The target was a phage-associated protein, or possibly one domain of it. The binding site spanned its N-terminal residues and a helical surface running from about Glu55 to Lys78.

Target sequence: MTLFVKYEDLDERIAEVRYHRVEGTTSTVCTVILHSGFVVVGHSAALNSEAFVAETGHELAYQDALQNLLALEAYRIKENAHDAQQKES

Starting nanobody: EVQLVESGGGLVQPGGSLRLSCAASGRTDGTLQMGWYRQAPGKGRELVAGILVKGGITGYADSVKGRFTISRDNAKNTLYLQMNSLRPEDTAVYYCAFLALVFTGSSPSFYDYWGQGTLVTVSS

Predicted complex (target, then binder):
């Protein structure tokens, strides 16, 4: 497995997705709960209330959460590779 | 919904350089990551270099680290691979790939988009 995973690998890690619209704002928070119990959060907001579309808010917040998860995956992969190299020497 | 076209492959001598391009068209706003993969004859497809859309974090296969550079031009929806100090072992068909998030209604799905490949041959 590499930094740039197949979609199956990413999807298999996700146990639950929850959405929360911040009342009175254009902000949507997406909480992604992994099978491990680890939690990743994403957020979206429209420029103003006239640009807000609730479905788009969910989509963008989930996308943001997944981008944050991918950054954590990159960290994990790089740290594991470093640790494995140290043990070989 | 996303179409990828690679270009820039060809025949080059050992020690030479090539720059691969991947032009993306269609709806790319759901893209999470992009990468270059290669497949040598008789071998499986392997990651060469990747880049995350958010934050621009890059990763490289050990065999190309320090020689290849992945980069992106957001304005042109184009992904690049600068290949320097080429070796015969770099001979392969090079593919670009985008991992995207796609919604059908409210249901999210992941989708891998692949180009058709561009051949790079490193030989005397």
């Amino acid at each position: 497995m590499t930094l740039f995973v197949k979609y199956e690998d990413l999807d298999e890690r996700i146990a639950e997705v929850r959405y929360h619209r911040v009342e009175g704002t254009t902000s949507t928070v997406c909480t992604v709960i992994l099978h491990s119990g680890f939690v990743v959060v994403g957020h979206s907001a429209a420029l103003n209330s006239e640009a807000f579309v609730a479905e788009t808010g969910h989509e963008l917040a989930y996308q943001d959460a997944l981008q944050n998860l991918l950054a954590l995956e990159a960290y994990r992969i790089k740290e594991n590779a470093h640790d494995a190299q140290q043990k070989e020497s | 919904e996303v179409q990828l076209v690679e270009s820039g492959g060809g025949l080059v001598q050992p020690g030479g350089s090539l720059r691969l391009s991947c032009a993306a068209s269609g709806r790319t706003d759901g893209t999470l990551q992009m990468g270059w993969y290669r497949q040598a004859p008789g071998k499986g497809r392997e990651l060469v270099a990747g880049i995350l859309v958010k934050g621009g974090i890059t990763g490289y296969a050990d065999s190309v680290k320090g020689r290849f550079t992945i980069s992106r031009d957001n304005a042109k929806n184009t992904l690049y691979l600068q290949m320097n100090s080429l070796r015969p072992e770099d001979t392969a068909v090079y593919y670009c790939a985008f991992l995207a998030l796609v919604f059908t209604g409210s249901s999210p799905s992941f989708y891998d988009y692949w180009g058709q490949g561009t051949l790079v041959t490193v030989s005397s």

Residues were numbered sequentially along each chain rather than by an antibody scheme, and all mutations were in the nanobody. Both the structures and the outcomes were computed, not measured. Each mutant was made from, and compared with, the best design so far, called the working design.

Ile51Asn/Phe110Asp changed a CDR2 residue that grazed target Phe4 and a CDR3 ring lying against target Tyr7, Leu10, Asp11 and Leu66. The mutant was a far poorer predicted binder and could not be placed reliably. A carboxylate may have suited this largely nonpolar patch badly, though Asn51 could also have been responsible.

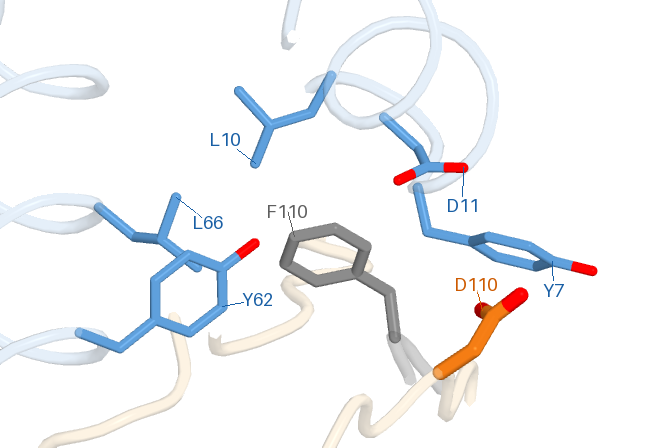
Phe110Asp overlaid on the earlier pose near target Tyr7, Leu10, Asp11 and Leu66, with the old side chain gray, the new one orange and target residues blue. Here and below, any dashes link polar atoms that lie close in one sampled model; the text counts only contacts that most of the models share.

In Gln33Phe/Leu99Trp, the original CDR1 glutamine had touched target Phe4 and hydrogen-bonded to the Val5 backbone, while the CDR3 leucine had met target Tyr7. This was a much poorer predicted binder, with no dependable binding mode. Two large rings may have crowded the target's N-terminal segment, and phenylalanine could not supply the glutamine's hydrogen bond.

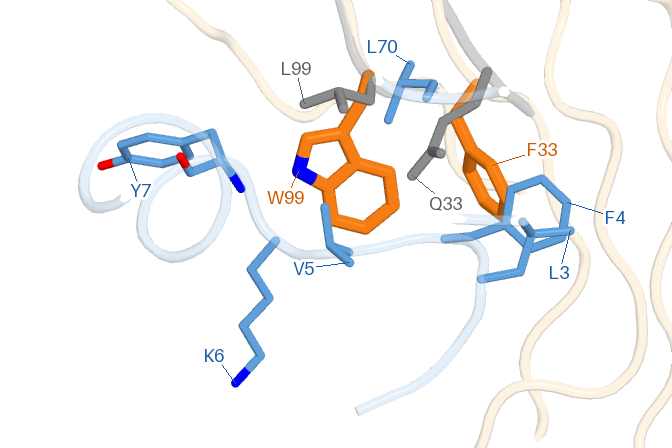
Gln33Phe/Leu99Trp overlaid on the earlier pose near target Phe4, Val5 and Tyr7.

Leu32Ser/Leu52Met/Pro108Phe replaced the leucine against target Leu66, Gln67 and Leu70, a second leucine against Leu70, and the proline against Tyr62. A far poorer predicted binder resulted, its placement uncertain. Reduced nonpolar cover of the helix was one possible cause.

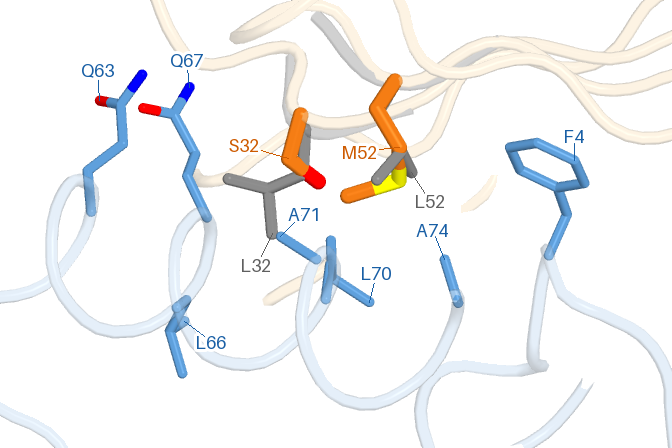
Leu32Ser and Leu52Met overlaid on the earlier pose near target Leu66, Gln67 and Leu70.

Leu32Glu/Leu52Arg/Val53Ala altered the same leucines and a valine that brushed target Gln67. It too was a far poorer predicted binder without a reliable pose. Burying charges beside target Leu70 would probably have been costly.

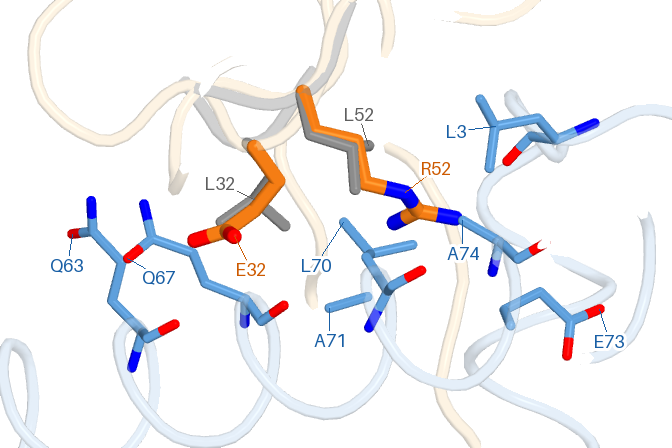
Leu32Glu and Leu52Arg overlaid on the earlier pose near target Gln67 and Leu70.

Leu32Ile/Gln33Leu/Lys54Tyr combined changes at the CDR1 helix contact and backbone-bonding glutamine with one in CDR2, where Lys54 had formed a salt bridge with target Asp64, hydrogen-bonded to Asn68 and touched Gln67. The mutant was a much poorer predicted binder and found no convincing position. The loss of polar pairings may have mattered, but no mutation could be singled out.

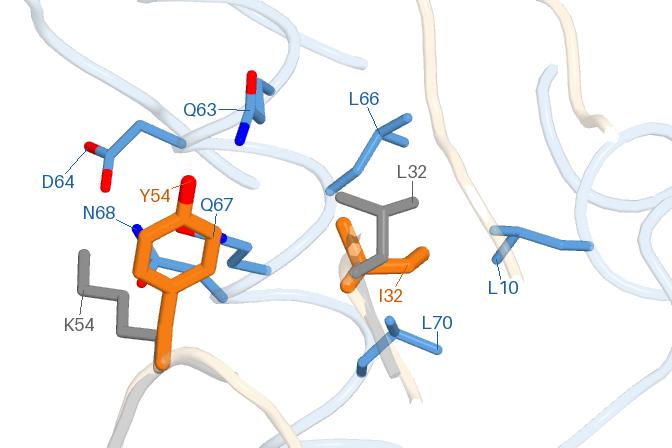
Leu32Ile and Lys54Tyr overlaid on the earlier pose near target Asp64, Leu66, Gln67 and Asn68.

Gly30Tyr/Leu99Ala changed a CDR1 glycine that scarcely reached target Gln63 and the leucine beside target Tyr7. This mutant was a better predicted binder and became the working design. Tyr30 lay against target Glu59 and Leu60 and hydrogen-bonded to Glu59, while Ala99 still touched Tyr7. The added helix contact plausibly helped, although the mutations were not separated.

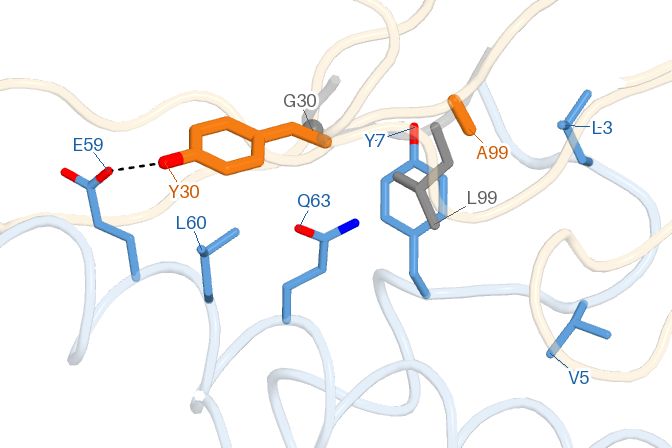
Gly30Tyr/Leu99Ala with target Tyr7, Glu59, Leu60 and Gln63.

In Gly50Leu/Phe103Ile, the CDR2 glycine had only skimmed target Phe4, and the CDR3 ring had rested on target Glu59 and Tyr62. The pair gave a far poorer predicted binder whose pose was unresolved. Crowding near Phe4 or loss of the ring could have explained this.

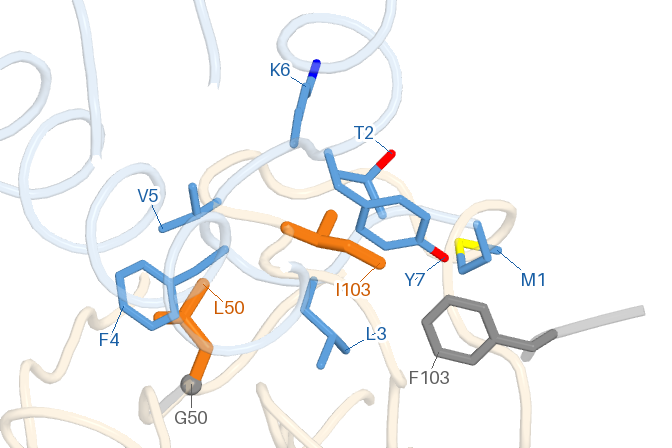
Gly50Leu/Phe103Ile overlaid on the earlier pose, with target Met1 through Tyr7.

Ser107Arg/Ser109Arg replaced two CDR3 serines that made no consistent target contact. The mutant was neither a better nor a poorer predicted binder to any clear degree and was not kept. Arg107 formed a salt bridge with target Asp11, while Arg109 stayed unengaged. An exposed ion pair may have added little in competition with water.

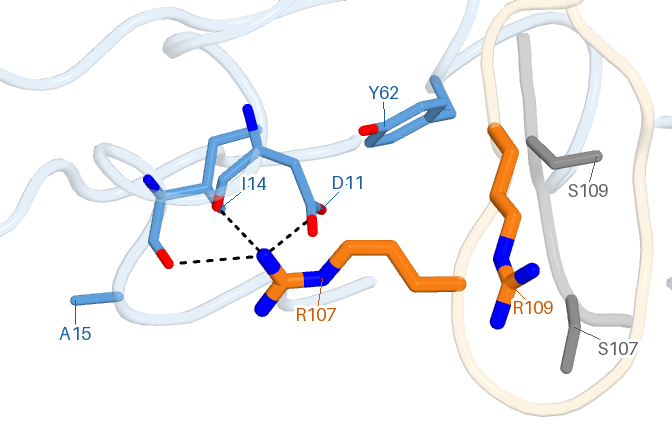
Ser107Arg/Ser109Arg with target Asp11, Ile14, Ala15 and Tyr62.

Asp29Phe/Ser109Arg/Phe110Thr changed a CDR1 residue whose backbone bonded to target Gln63, the free Ser109, and the ring then touching target Tyr7 and Leu66. It was a far better predicted binder, and all three mutations entered the working design. Thr110 sat against target Asp11 and hydrogen-bonded to it through both backbone and side chain. Arg109 approached Asp11 only lightly, and Phe29 had no stable contact. Nanobody Tyr30 also gained contact with target Gln63, while Leu52 and Ile57 left target Ala71. A small hydroxyl-bearing residue appeared well matched to Asp11.

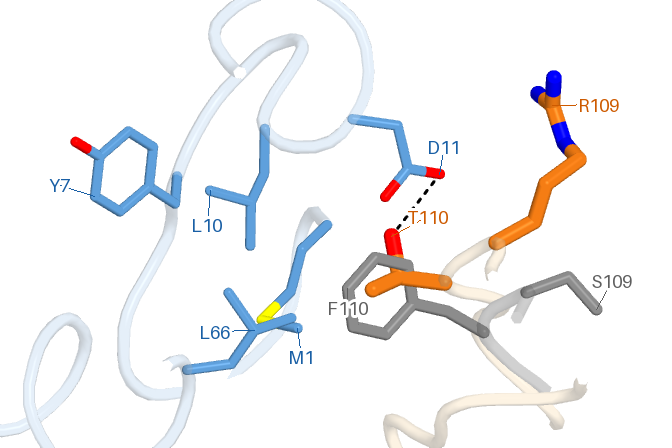
Ser109Arg and Phe110Thr with target Tyr7, Leu10, Asp11 and Leu66.

Thr110Phe reverted only the threonine bonded to target Asp11. The revertant was a far poorer predicted binder. The ring regained target Tyr7 and Leu66 and touched Asp11, but the hydrogen bonds to Asp11 were gone. This isolated Thr110 as important and suggested that those bonds outweighed the wider nonpolar contact.

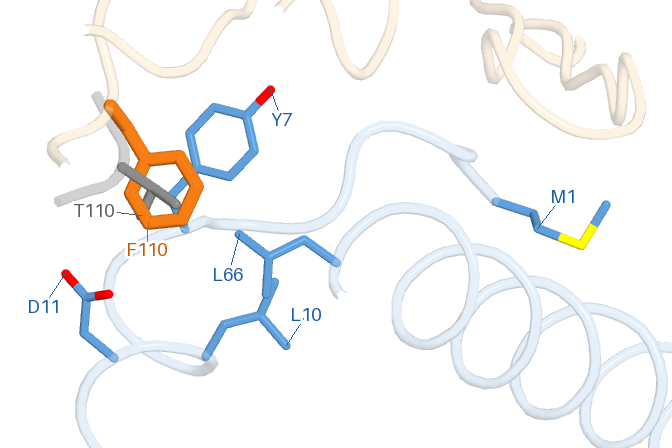
Thr110Phe with target Tyr7, Leu10, Asp11 and Leu66.

Gly59Asp/Pro108Trp altered a CDR2 glycine at the edge of target Phe4 and the proline on target Tyr62. The result was a much poorer predicted binder. Asp59 formed a salt bridge with target Lys78 and Trp108 reached target Glu59 and Tyr62, but nanobody Phe103 lost both of those partners and Thr31 lost its backbone bond to target Gln63. The tryptophan may have displaced Phe103.

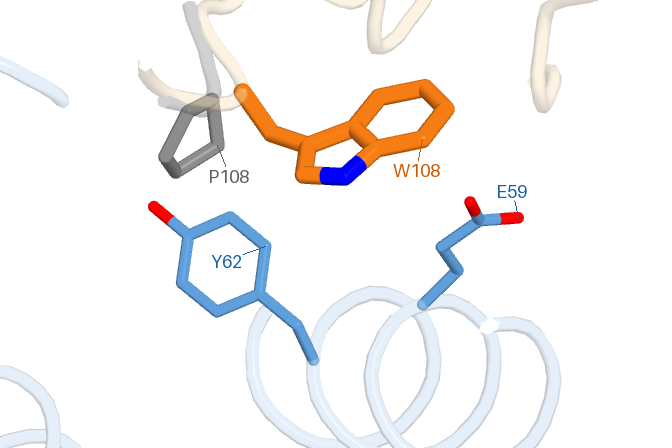
Pro108Trp with target Glu59 and Tyr62.

Tyr30Phe removed the hydroxyl from the ring that bonded to target Glu59 and touched Leu60 and Gln63. This alone made a far poorer predicted binder. Phe30 kept Leu60 and Gln63 but lost Glu59, and backbone bonds from nanobody Thr31 to target Gln63 and from Thr110 to target Asp11 disappeared. The hydroxyl probably helped hold the wider interface in place.

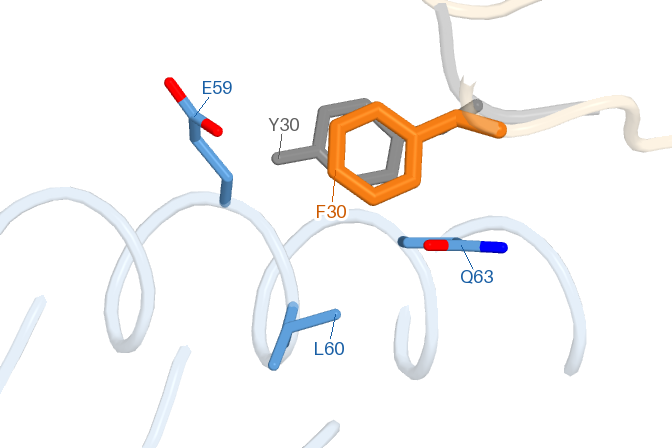
Tyr30Phe with target Glu59, Leu60 and Gln63.

Val53Pro/Gly59Glu/Arg109Leu changed residues in slight contact with target Gln67, Phe4 and Asp11, respectively. The mutant was a far poorer predicted binder and could not be positioned with confidence. Such marginal contacts did not explain the loss, though proline may have distorted CDR2.

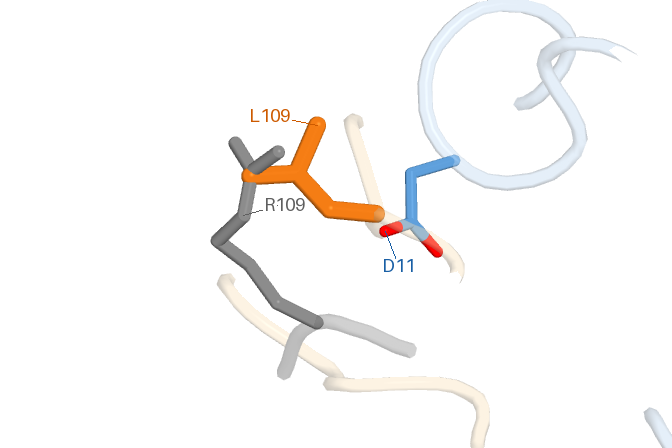
Arg109Leu overlaid on the earlier pose beside target Asp11.

Phe103Lys exchanged the ring on target Glu59 and Tyr62 for a flexible cation. It was a much poorer predicted binder. Lys103 touched Glu59 without forming a salt bridge and lost Tyr62. The pose shifted, separating nanobody Leu32 from target Leu66 and Leu52 from target Val5. Aromatic contact with Tyr62 seemed more useful here than complementary charge.

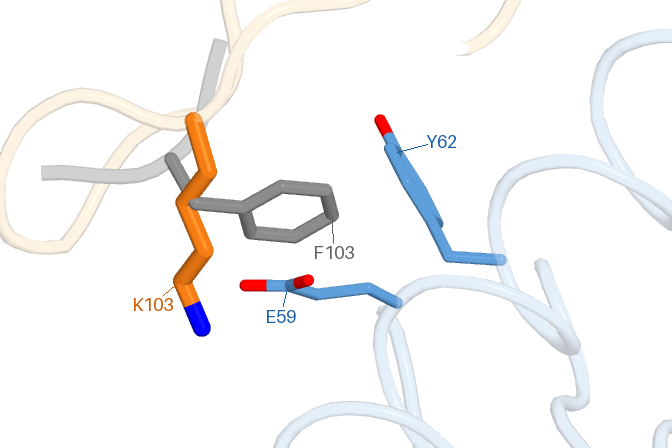
Phe103Lys with target Glu59 and Tyr62.

Phe103Pro/Pro108Trp changed both that ring and the proline sharing target Tyr62 with it. Again the mutant was a far poorer predicted binder. Pro103 made no lasting contact, Trp108 covered target Glu59 and Tyr62, and Thr110 lost its backbone bond to target Asp11. A ring at position 108 apparently could not stand in for one at 103.

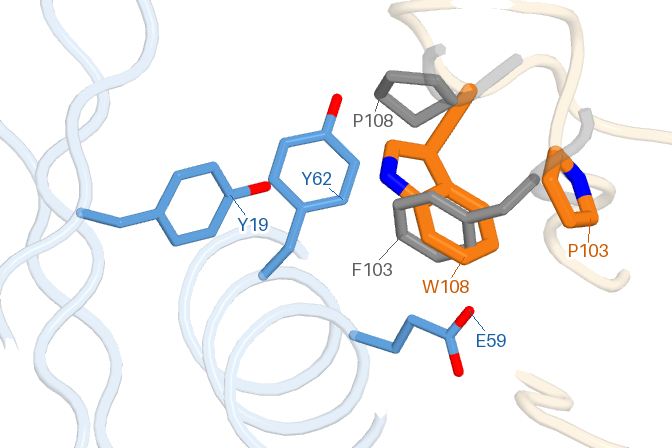
Phe103Pro/Pro108Trp with target Tyr19, Glu59 and Tyr62.

Leu101Ile moved the branch point of a CDR3 side chain nestled against target Tyr62, Gln63 and Leu66. The mutant was a better predicted binder and became the working design. Ile101 kept the same partners, and nanobody Gln33 gained contact with target Met1. The contacts offered little explanation, although β-branching may have improved the fit or steadied the loop.

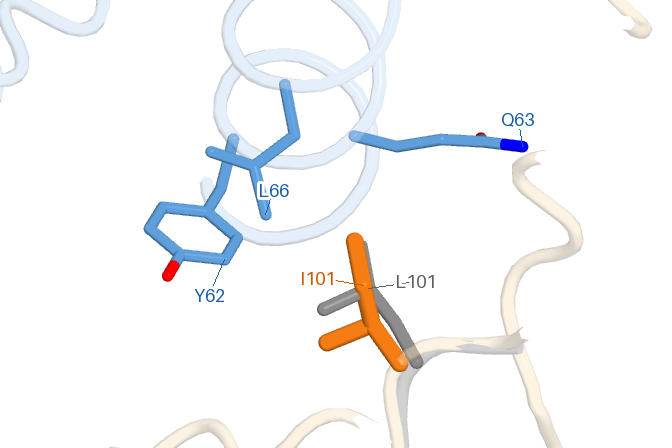
Leu101Ile with target Tyr62, Gln63 and Leu66.

The best design overall carried Asp29Phe/Gly30Tyr/Leu99Ala/Leu101Ile/Ser109Arg/Phe110Thr. It was a far better predicted binder than the starting nanobody, with a confidently modelled interface.

Final nanobody: EVQLVESGGGLVQPGGSLRLSCAASGRTFYTLQMGWYRQAPGKGRELVAGILVKGGITGYADSVKGRFTISRDNAKNTLYLQMNSLRPEDTAVYYCAFAAIVFTGSSPRTYDYWGQGTLVTVSS

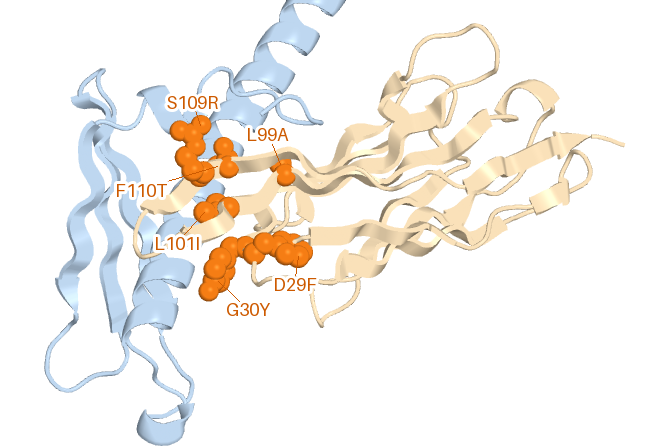
The final complex, with the target pale blue, the nanobody pale orange and side chains that differ from the start as orange spheres.

The predictions favored nonpolar cover of the target's helical face, flanked by well-placed hydrogen bonds. Single mutants gave the clearest support for four nanobody positions: tyrosine at 30, with its hydroxyl on target Glu59; threonine at 110, bonded to target Asp11; an aromatic ring at 103 against target Tyr62; and isoleucine over leucine at 101, beside target Tyr62 and Leu66.

Other features were supported less directly, by the final model and combined mutants. Nanobody Leu32 and Leu52 covered target Leu70, Lys54 paired with target Asp64 and Asn68, and Arg109 formed a salt bridge with target Asp11. Nanobody Gln33, Tyr37 and Asp112 hydrogen-bonded to the target's N-terminal backbone, while the small Ala99 touched target Met1 and Leu3. The predictions disfavored losing the hydroxyl at 30, replacing the ring at 103 and restoring a ring at 110. Mutants with charges near target Leu70, large residues near its N-terminus or bulk at nanobody position 108 also fared poorly, and an added salt bridge did not ensure better predicted binding.